Scientist: The starting design is a 91-residue minibinder against the divalent cation tolerance protein.

Target sequence: MFSAVYVIARDMEEAGRIARYLVEERLIACANLFVVSSVYRWEGNIEEGSEVAMICKTRTELVPAAIRRIKELHSYEIPCITSWRIADGHGPYLEWVGKETGRQ

Starting binder sequence: GDAEERERRRNERIERRLRAALERALPDVDVEIDVTDEFAEVALLVREGDGVRRLRLGLSARAFDRDEERELERAVAKARRAVEWRRAAAQ

Predicted starting complex, target first:
Amino acid sequence: MFSAVYVIARDMEEAGRIARYLVEERLIACANLFVVSSVYRWEGNIEEGSEVAMICKTRTELVPAAIRRIKELHSYEIPCITSWRIADGHGPYLEWVGKETGRQ
Amino acid sequence: GDAEERERRRNERIERRLRAALERALPDVDVEIDVTDEFAEVALLVREGDGVRRLRLGLSARAFDRDEERELERAVAKARRAVEWRRAAAQ
């Protein structure tokens, strides 16, 4: 029924911009943004750096549309975008997520 | 200062190059472009029947500094995919 969408953005400005458009378009109800340290292999090298993680909450049925939209808004060629189902939660909160997503 | 002036002119150059490439690739789509030091936001205004659909895309302005021609090609490919997907979905 509900899912989190996890995204890594370059910085807080990009994360905020993506989050704002996704909320405006009702593809997510909200996003939590926080600075992370990233470590990854890229083109044969181990890279390290500061990035911003986003945890977006939405209806599971909207996840494909959210992923497509994030790809369009994102500056990376191959951004980290993954999703996972929300197994349980505070009922009124999840109801609010449903109310704030999808067509009005 | 000098750094701010240099960034302003660089941002204007990116906008000019982006506009030219996108208008050439998508001649039936109007384009609005906003470039900052880090980002380029493109709005593609796609005509659909009586209305206009506004499609916003994000690009890295810093990537233009590293390889402008490659980033122009990527921007065009990204814009074409977004428009084509929406036109197919509208059918």
């Amino acid at each position: 029924m509900f899912s989190a969408v996890y995204v890594i953005a370059r910085d807080m400005e990009e994360a905020g911009r993506i989050a704002r458009y996704l909320v405006e378009e009702r593809l997510i109800a909200c996003a939590n943004l926080f600075v992370v340290s990233s470590v990854y292999r890229w083109e044969g090298n181990i890279e390290e750096g500061s990035e911003v993680a986003m945890i977006c909450k939405t209806r599971t049925e909207l996840v494909p549309a959210a992923i497509r939209r994030i790809k369009e808004l994102h500056s990376y060629e191959i951004p980290c975008i993954t999703s996972w189902r929300i197994a349980d939660g505070h009922g009124p909160y999840l109801e609010w997520v449903g109310k704030e997503t999808g067509r009005q | 200062g000098d750094a701010e002036e240099r960034e302003r002119r660089r941002n204007e150059r990116i906008e000019r190059r982006l506009r030219a490439a996108l208008e050439r690739a998508l001649p039936d789509v109007d384009v609005e472009i906003d470039v900052t030091d880090e980002f380029a936001e493109v709005a593609l205004l796609v005509r659909e029947g009586d209305g206009v659909r506004r499609l916003r895309l994000g690009l890295s302005a810093r990537a233009f500094d590293r390889d402008e021609e490659r980033e122009l090609e990527r921007a065009v490919a990204k814009a074409r995919r977004a428009v084509e997907w929406r036109r197919a979905a509208a059918q």

How does it sit?

Colleague: All structures and outcomes here are computed, reflecting predicted interface quality without experimental support. The binder's third strand runs along the target, with backbone hydrogen bonds from R56 to target R69 and from G58 to target E72. On its second strand, F39 rests against target R10, E14 and S75, while E41 pairs with target R17. Its third helix brings R70 and R74 to target E77, K78 and R86 to target E72, and W85 to target R68.

Scientist: What does R56Y+L59N do, on the third strand?

Colleague: It is far inferior to the start by the score. Binder R56 lay against target Y21, and L59 grazed target S75. The variant cannot be placed reliably, and neither mutation can be blamed alone.

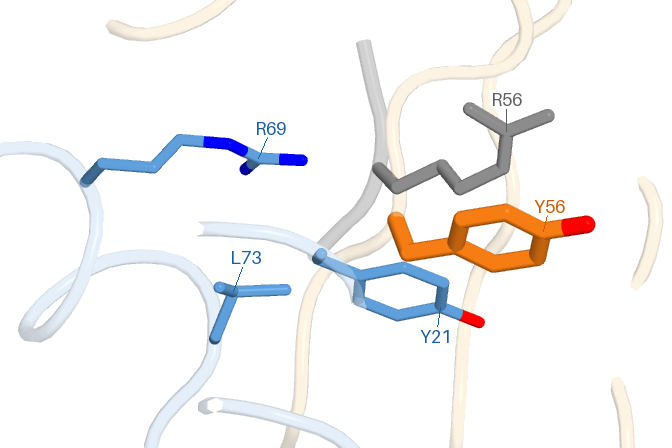
Binder R56Y near target Y21, R69 and L73, with the old side chain gray, the new one orange and target residues blue. In every panel, a dashed line is a polar contact in that particular model; the description keeps to bonds found in a majority of the models.

Scientist: And R47P+E71A, in the second strand and third helix?

Colleague: That outperforms the start in silico and becomes the current lead. Neither position touches the target consistently, before or after, so contacts don't explain the gain.

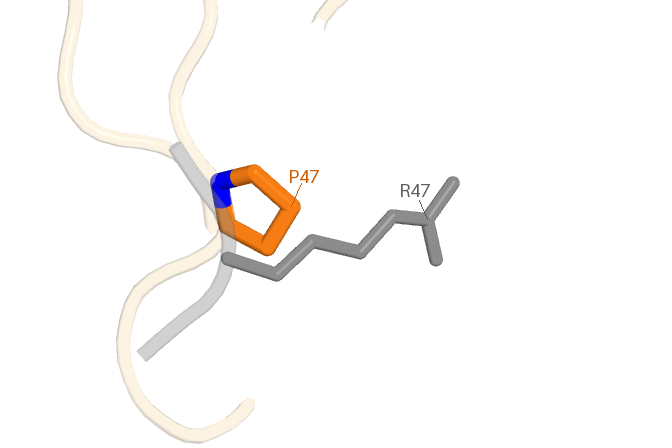
Binder R47P, with no target residue near enough to draw.

Scientist: What about adding F39Y+K78R?

Colleague: It underperforms the current lead by a wide margin, with no dependable docking. Binder F39 covered target R10, D11, E14 and S75, while K78 hydrogen-bonded to the backbone of target E72 and H74. Arginine's broad, flat tip might fit poorly where lysine's compact one sat, but the pair leaves that unresolved.

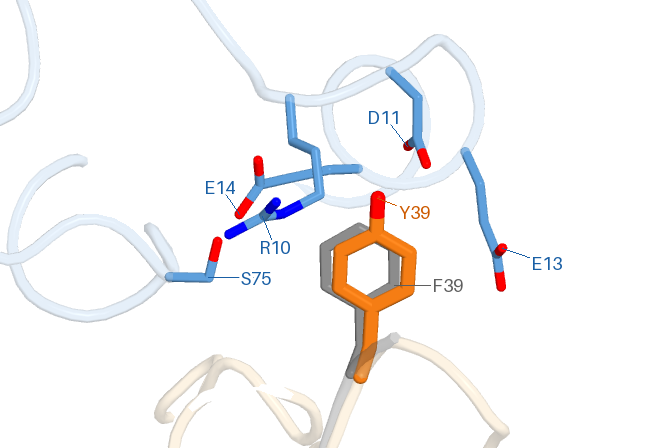
Binder F39Y, laid onto the earlier pose, near target R10, D11, E14 and S75.

Scientist: How does F39Y+L59F fare?

Colleague: It is superior by the score, and both mutations carry forward. Binder Y39 keeps the ring's contacts, reaches target E13 and adds a hydrogen bond to target D11, a natural partner for a hydroxyl. Binder E38, in a loop, gains a salt bridge to target R10, while F59, like the leucine, only brushes target S75. Since tyrosine is accepted here, K78R looks the likelier cause of the previous loss.

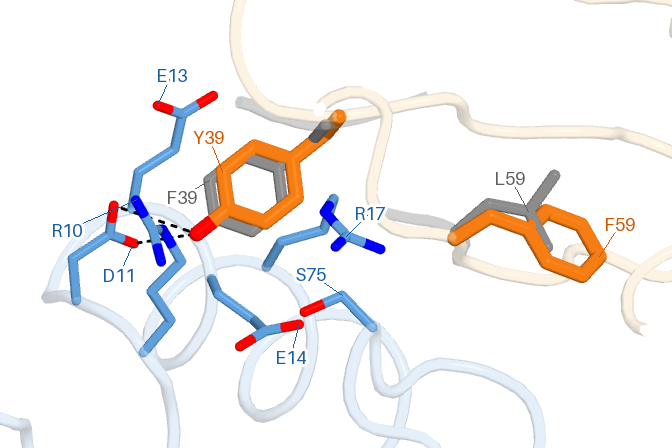
Binder F39Y+L59F with target R10, D11, E13, E14 and S75.

Scientist: What happens with K78I+R81A in the third helix?

Colleague: It underperforms heavily in silico, and its placement is uncertain. In the current lead, binder K78 hydrogen-bonds to the backbone of target K71, E72 and H74, which isoleucine's side chain cannot do. Binder R81 has no lasting contact, so I suspect the lysine's loss.

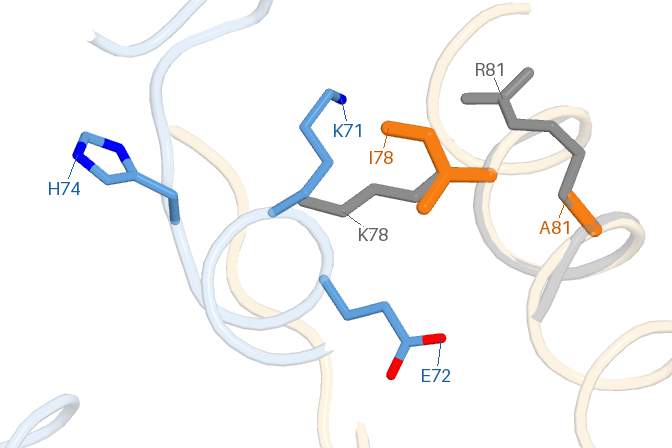
Binder K78I+R81A, laid onto the earlier pose, near target K71, E72 and H74.

Scientist: And R56P alone?

Colleague: By the score it is superior, making it the current lead. Proline gives up arginine's hydrogen bond to target Y21 but still lies against that ring. The backbone bond to target R69 survives too, as proline's carbonyl can still accept one. Its rigidity may help hold the strand in a suitable shape.

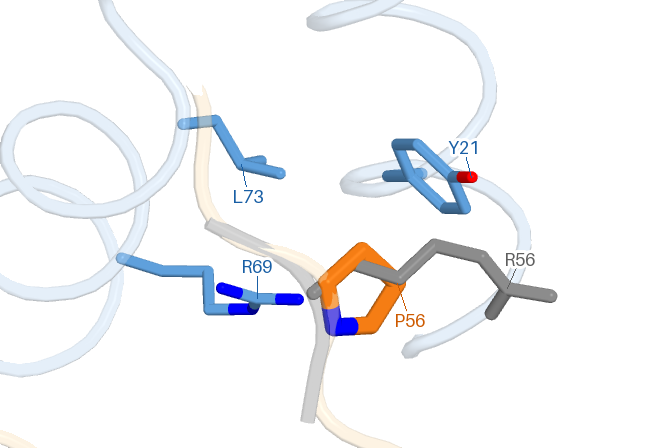
Binder R56P beside target Y21, R69 and L73.

Scientist: What about E41R+L55N, on the second and third strands?

Colleague: That variant is inferior by the score. Binder E41 had a salt bridge to target R17 and a hydrogen bond to target Y21. Arginine pairs with target E13 instead, but presses its positive charge against R17, probably at a cost. Position 55 stays marginal to the interface. Elsewhere, binder Y39 loses contact with target E13, and R86 its bridge to target E72.

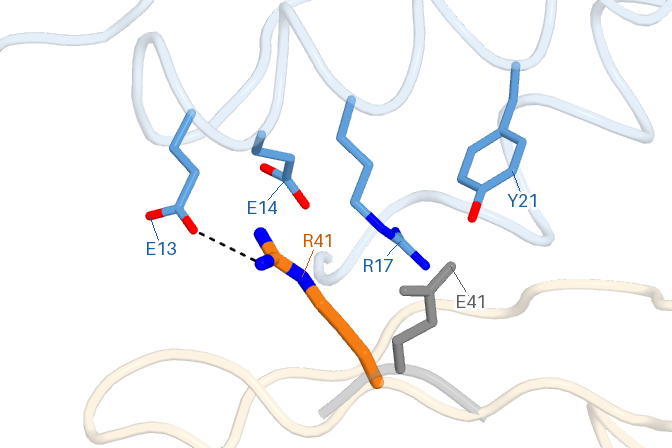
Binder E41R among target E13, E14, R17 and Y21.

Scientist: How about G58V+S60P on the third strand?

Colleague: It is far inferior, with no trustworthy pose. Binder G58 bonded backbone to backbone with target E72, and S60 skimmed target S75. Valine adds bulk where the chains come close, and proline removes a backbone hydrogen-bond donor, so either could disturb the strand.

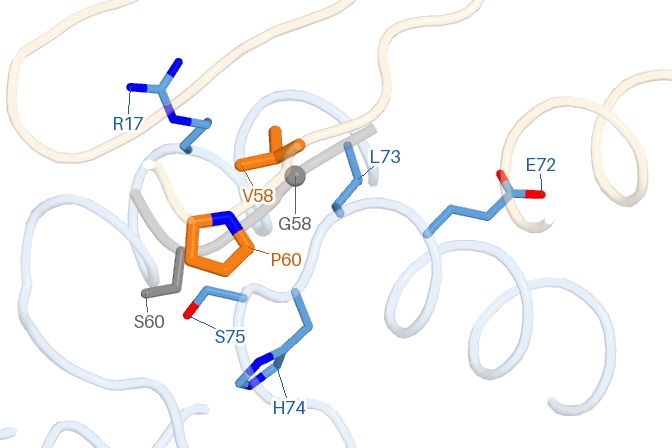
Binder G58V+S60P near target R17, E72, L73 and S75.

Scientist: What does K78E do?

Colleague: It underperforms severely in silico, and no convincing complex emerges. This isolates binder K78. Its ammonium group probably caps backbone carbonyls where the target helix ends, around K71, E72 and H74. A negative carboxylate would be repelled there.

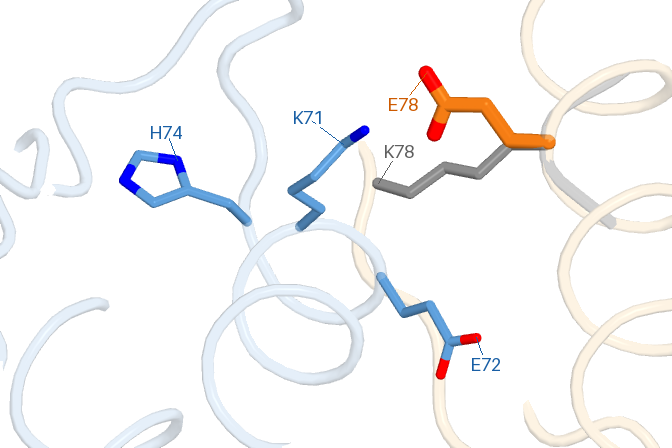
Binder K78E, laid onto the earlier pose, beside target K71, E72 and H74.

Scientist: And Y39R+L57V?

Colleague: The pair is far inferior by the score. Binder R39 makes salt bridges to target D11 and E13 and still touches E14 and S75, while V57 meets target E72 as leucine did. The contacts don't readily explain the drop. Perhaps the new charge pairs cannot make up for losing the ring or shortening the leucine.

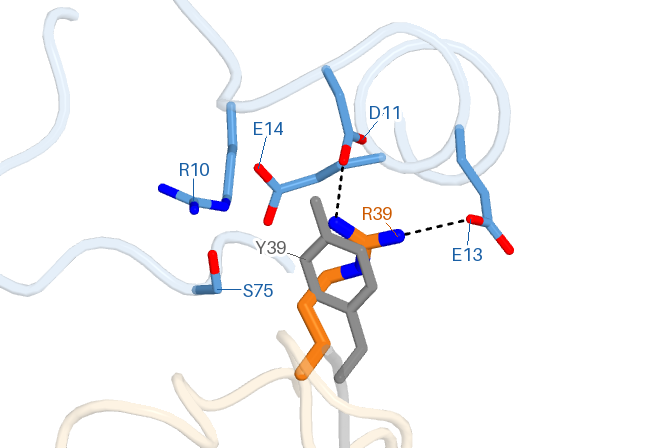
Binder Y39R with target D11, E13, E14 and S75.

Scientist: What comes of G58V+R86A?

Colleague: In silico, it greatly underperforms the current lead. Binder V58 keeps the backbone bond to target E72 but now presses on target R17 and L73, and binder E41 ends up near the like charge of target E13. Alanine at 86 also removes a salt bridge to target E72. Crowding, the missing bridge or both could be responsible.

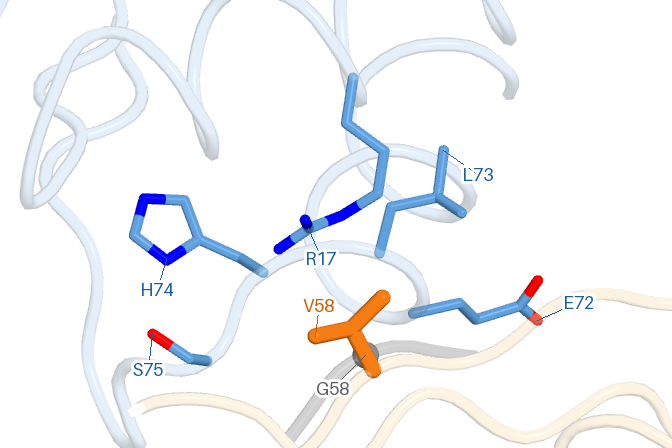
Binder G58V beside target R17, E72 and L73.

Scientist: What if Y39F restores the original residue?

Colleague: That is inferior by the score. Without the hydroxyl, the hydrogen bond to target D11 disappears, and the ring leaves target D11, E13 and E14, touching R17 and S75. This isolates a benefit of tyrosine, whose hydroxyl may anchor the ring on the acidic patch.

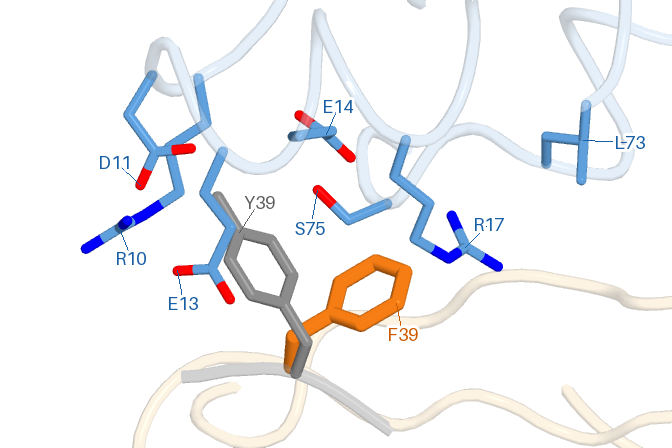
Binder Y39F near target D11, E13, E14, R17 and S75.

Scientist: And L57F, on the third strand?

Colleague: It underperforms in silico. Both side chains rest on target E72, so the contacts offer no clear reason. Leucine's shape may simply fit this space better than a rigid ring.

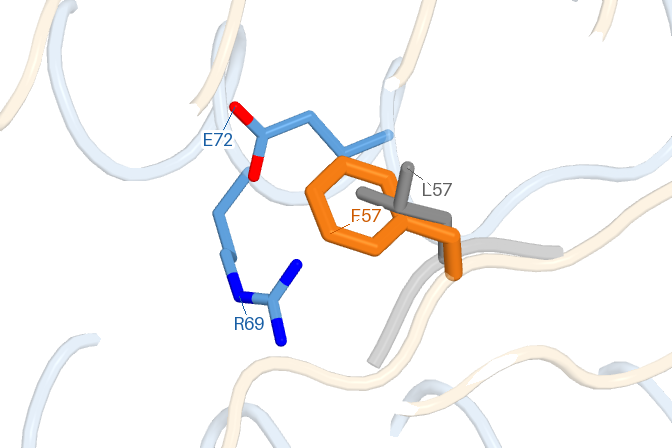
Binder L57F next to target R69 and E72.

Scientist: What about G58Y+F59L, further along that strand?

Colleague: The score marks it as far inferior, and it finds no reliable placement. Binder G58 lies close enough to bond to the backbone of target E72, which probably leaves little room for tyrosine. Binder F59 only grazes target H74 and S75, though its return to leucine may also contribute.

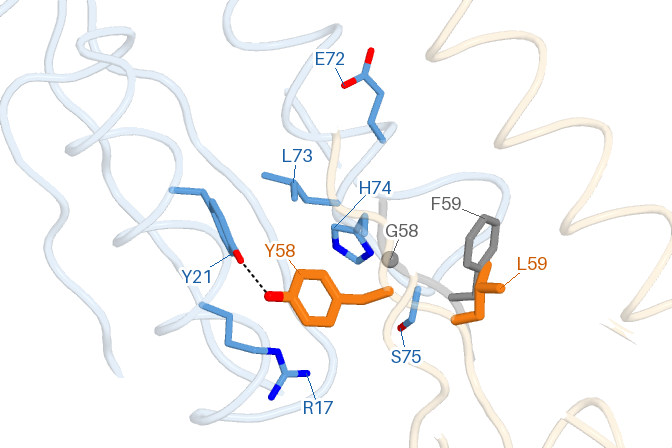
Binder G58Y+F59L near target R17, Y21, E72, L73, H74 and S75.

Scientist: How does L57R+R86E compare?

Colleague: It is much inferior by the score, and its position on the target is unresolved. Binder L57 and R86 both met target E72. Glutamate at 86 might ease the repulsion from target R69, but would face E72 with a like charge, while arginine at 57 puts a charge in place of a nonpolar contact. Their effects can't be separated.

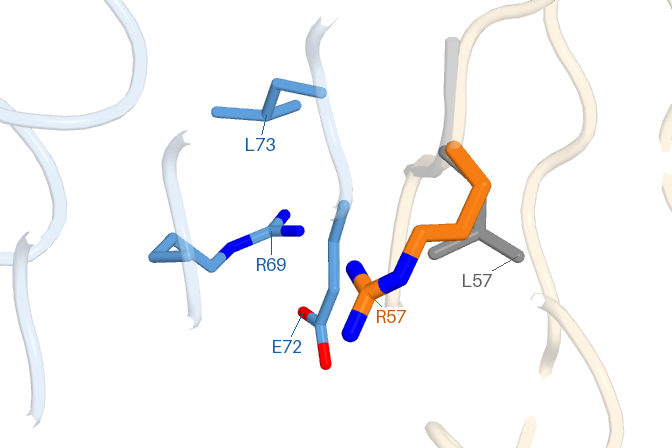
Binder L57R, laid onto the earlier pose, near target R69, E72 and L73.

Scientist: And L55Y+W85K, in the third strand and third helix?

Colleague: That underperforms in silico. Binder W85 rests against target R68, and an aromatic face suits arginine, whereas lysine puts a like charge beside it. Position 55 makes only glancing contact either way, so W85K seems the likelier cause.

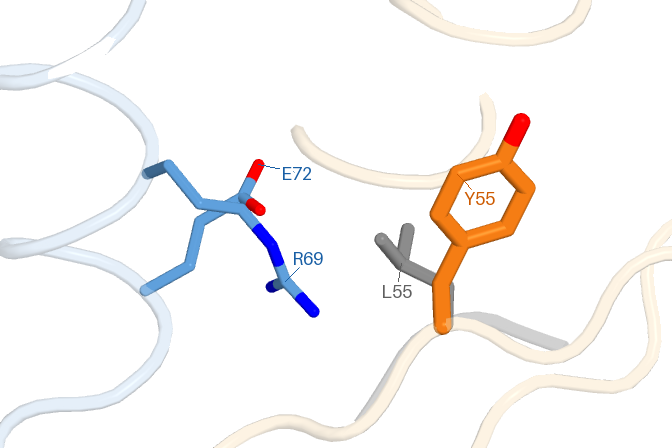
Binder L55Y near target R69 and E72.

Scientist: What does L55F+L57F give?

Colleague: It is greatly inferior by the score. Binder F55 just skims target R69, where leucine skimmed R69 and E72, and binder F57 still rests on target E72, so the contacts explain little. The drop exceeds that of L57F alone, suggesting that the second ring adds a cost.

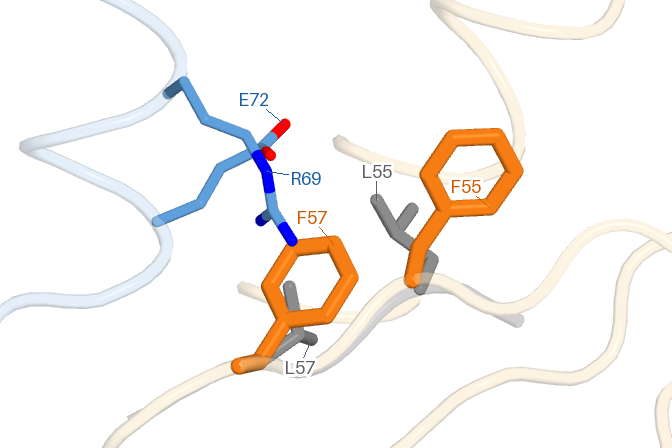
Binder L55F+L57F beside target R69 and E72.

Scientist: Which design is best overall?

Colleague: The current lead, carrying F39Y+R47P+R56P+L59F+E71A. It far outperforms the start in silico, and its interface is predicted with confidence.

Final binder sequence: GDAEERERRRNERIERRLRAALERALPDVDVEIDVTDEYAEVALLVPEGDGVRRLPLGFSARAFDRDEERALERAVAKARRAVEWRRAAAQ

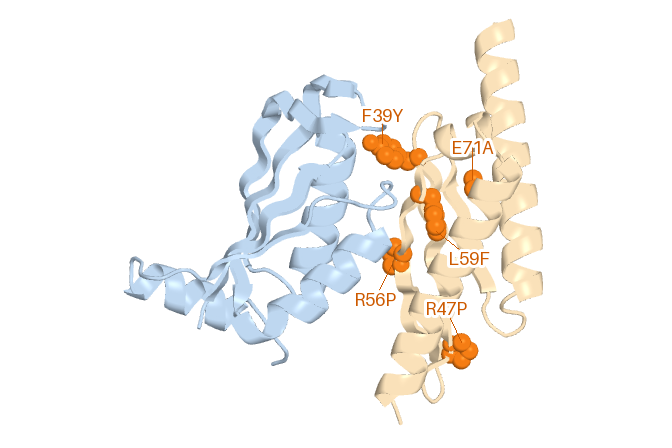
The whole final complex, with the target pale blue, the binder pale orange and the side chains that differ from the start as orange spheres.

Scientist: So what does this target want from a binder?

Colleague: On the binder's second strand, the predictions favor tyrosine at 39, hydrogen-bonded to target D11, and an acidic residue at 41 for target R17 and Y21. On the third strand, they favor proline at 56 against target Y21, leucine at 57, and glycine at 58, where the backbone meets target E72. In the third helix, they favor lysine at 78 for the target backbone at K71, E72 and H74. The best design also keeps an aromatic at 85 on target R68, and arginines at 74 and 86 for target E77 and E72.

The predictions argue against an acid at binder position 78, a ring at 57, or dropping the hydroxyl at 39. Paired mutations also suggest avoiding bulk at 58, the loss of arginine at 86, and positive charges at 41 or 85, which face target arginines.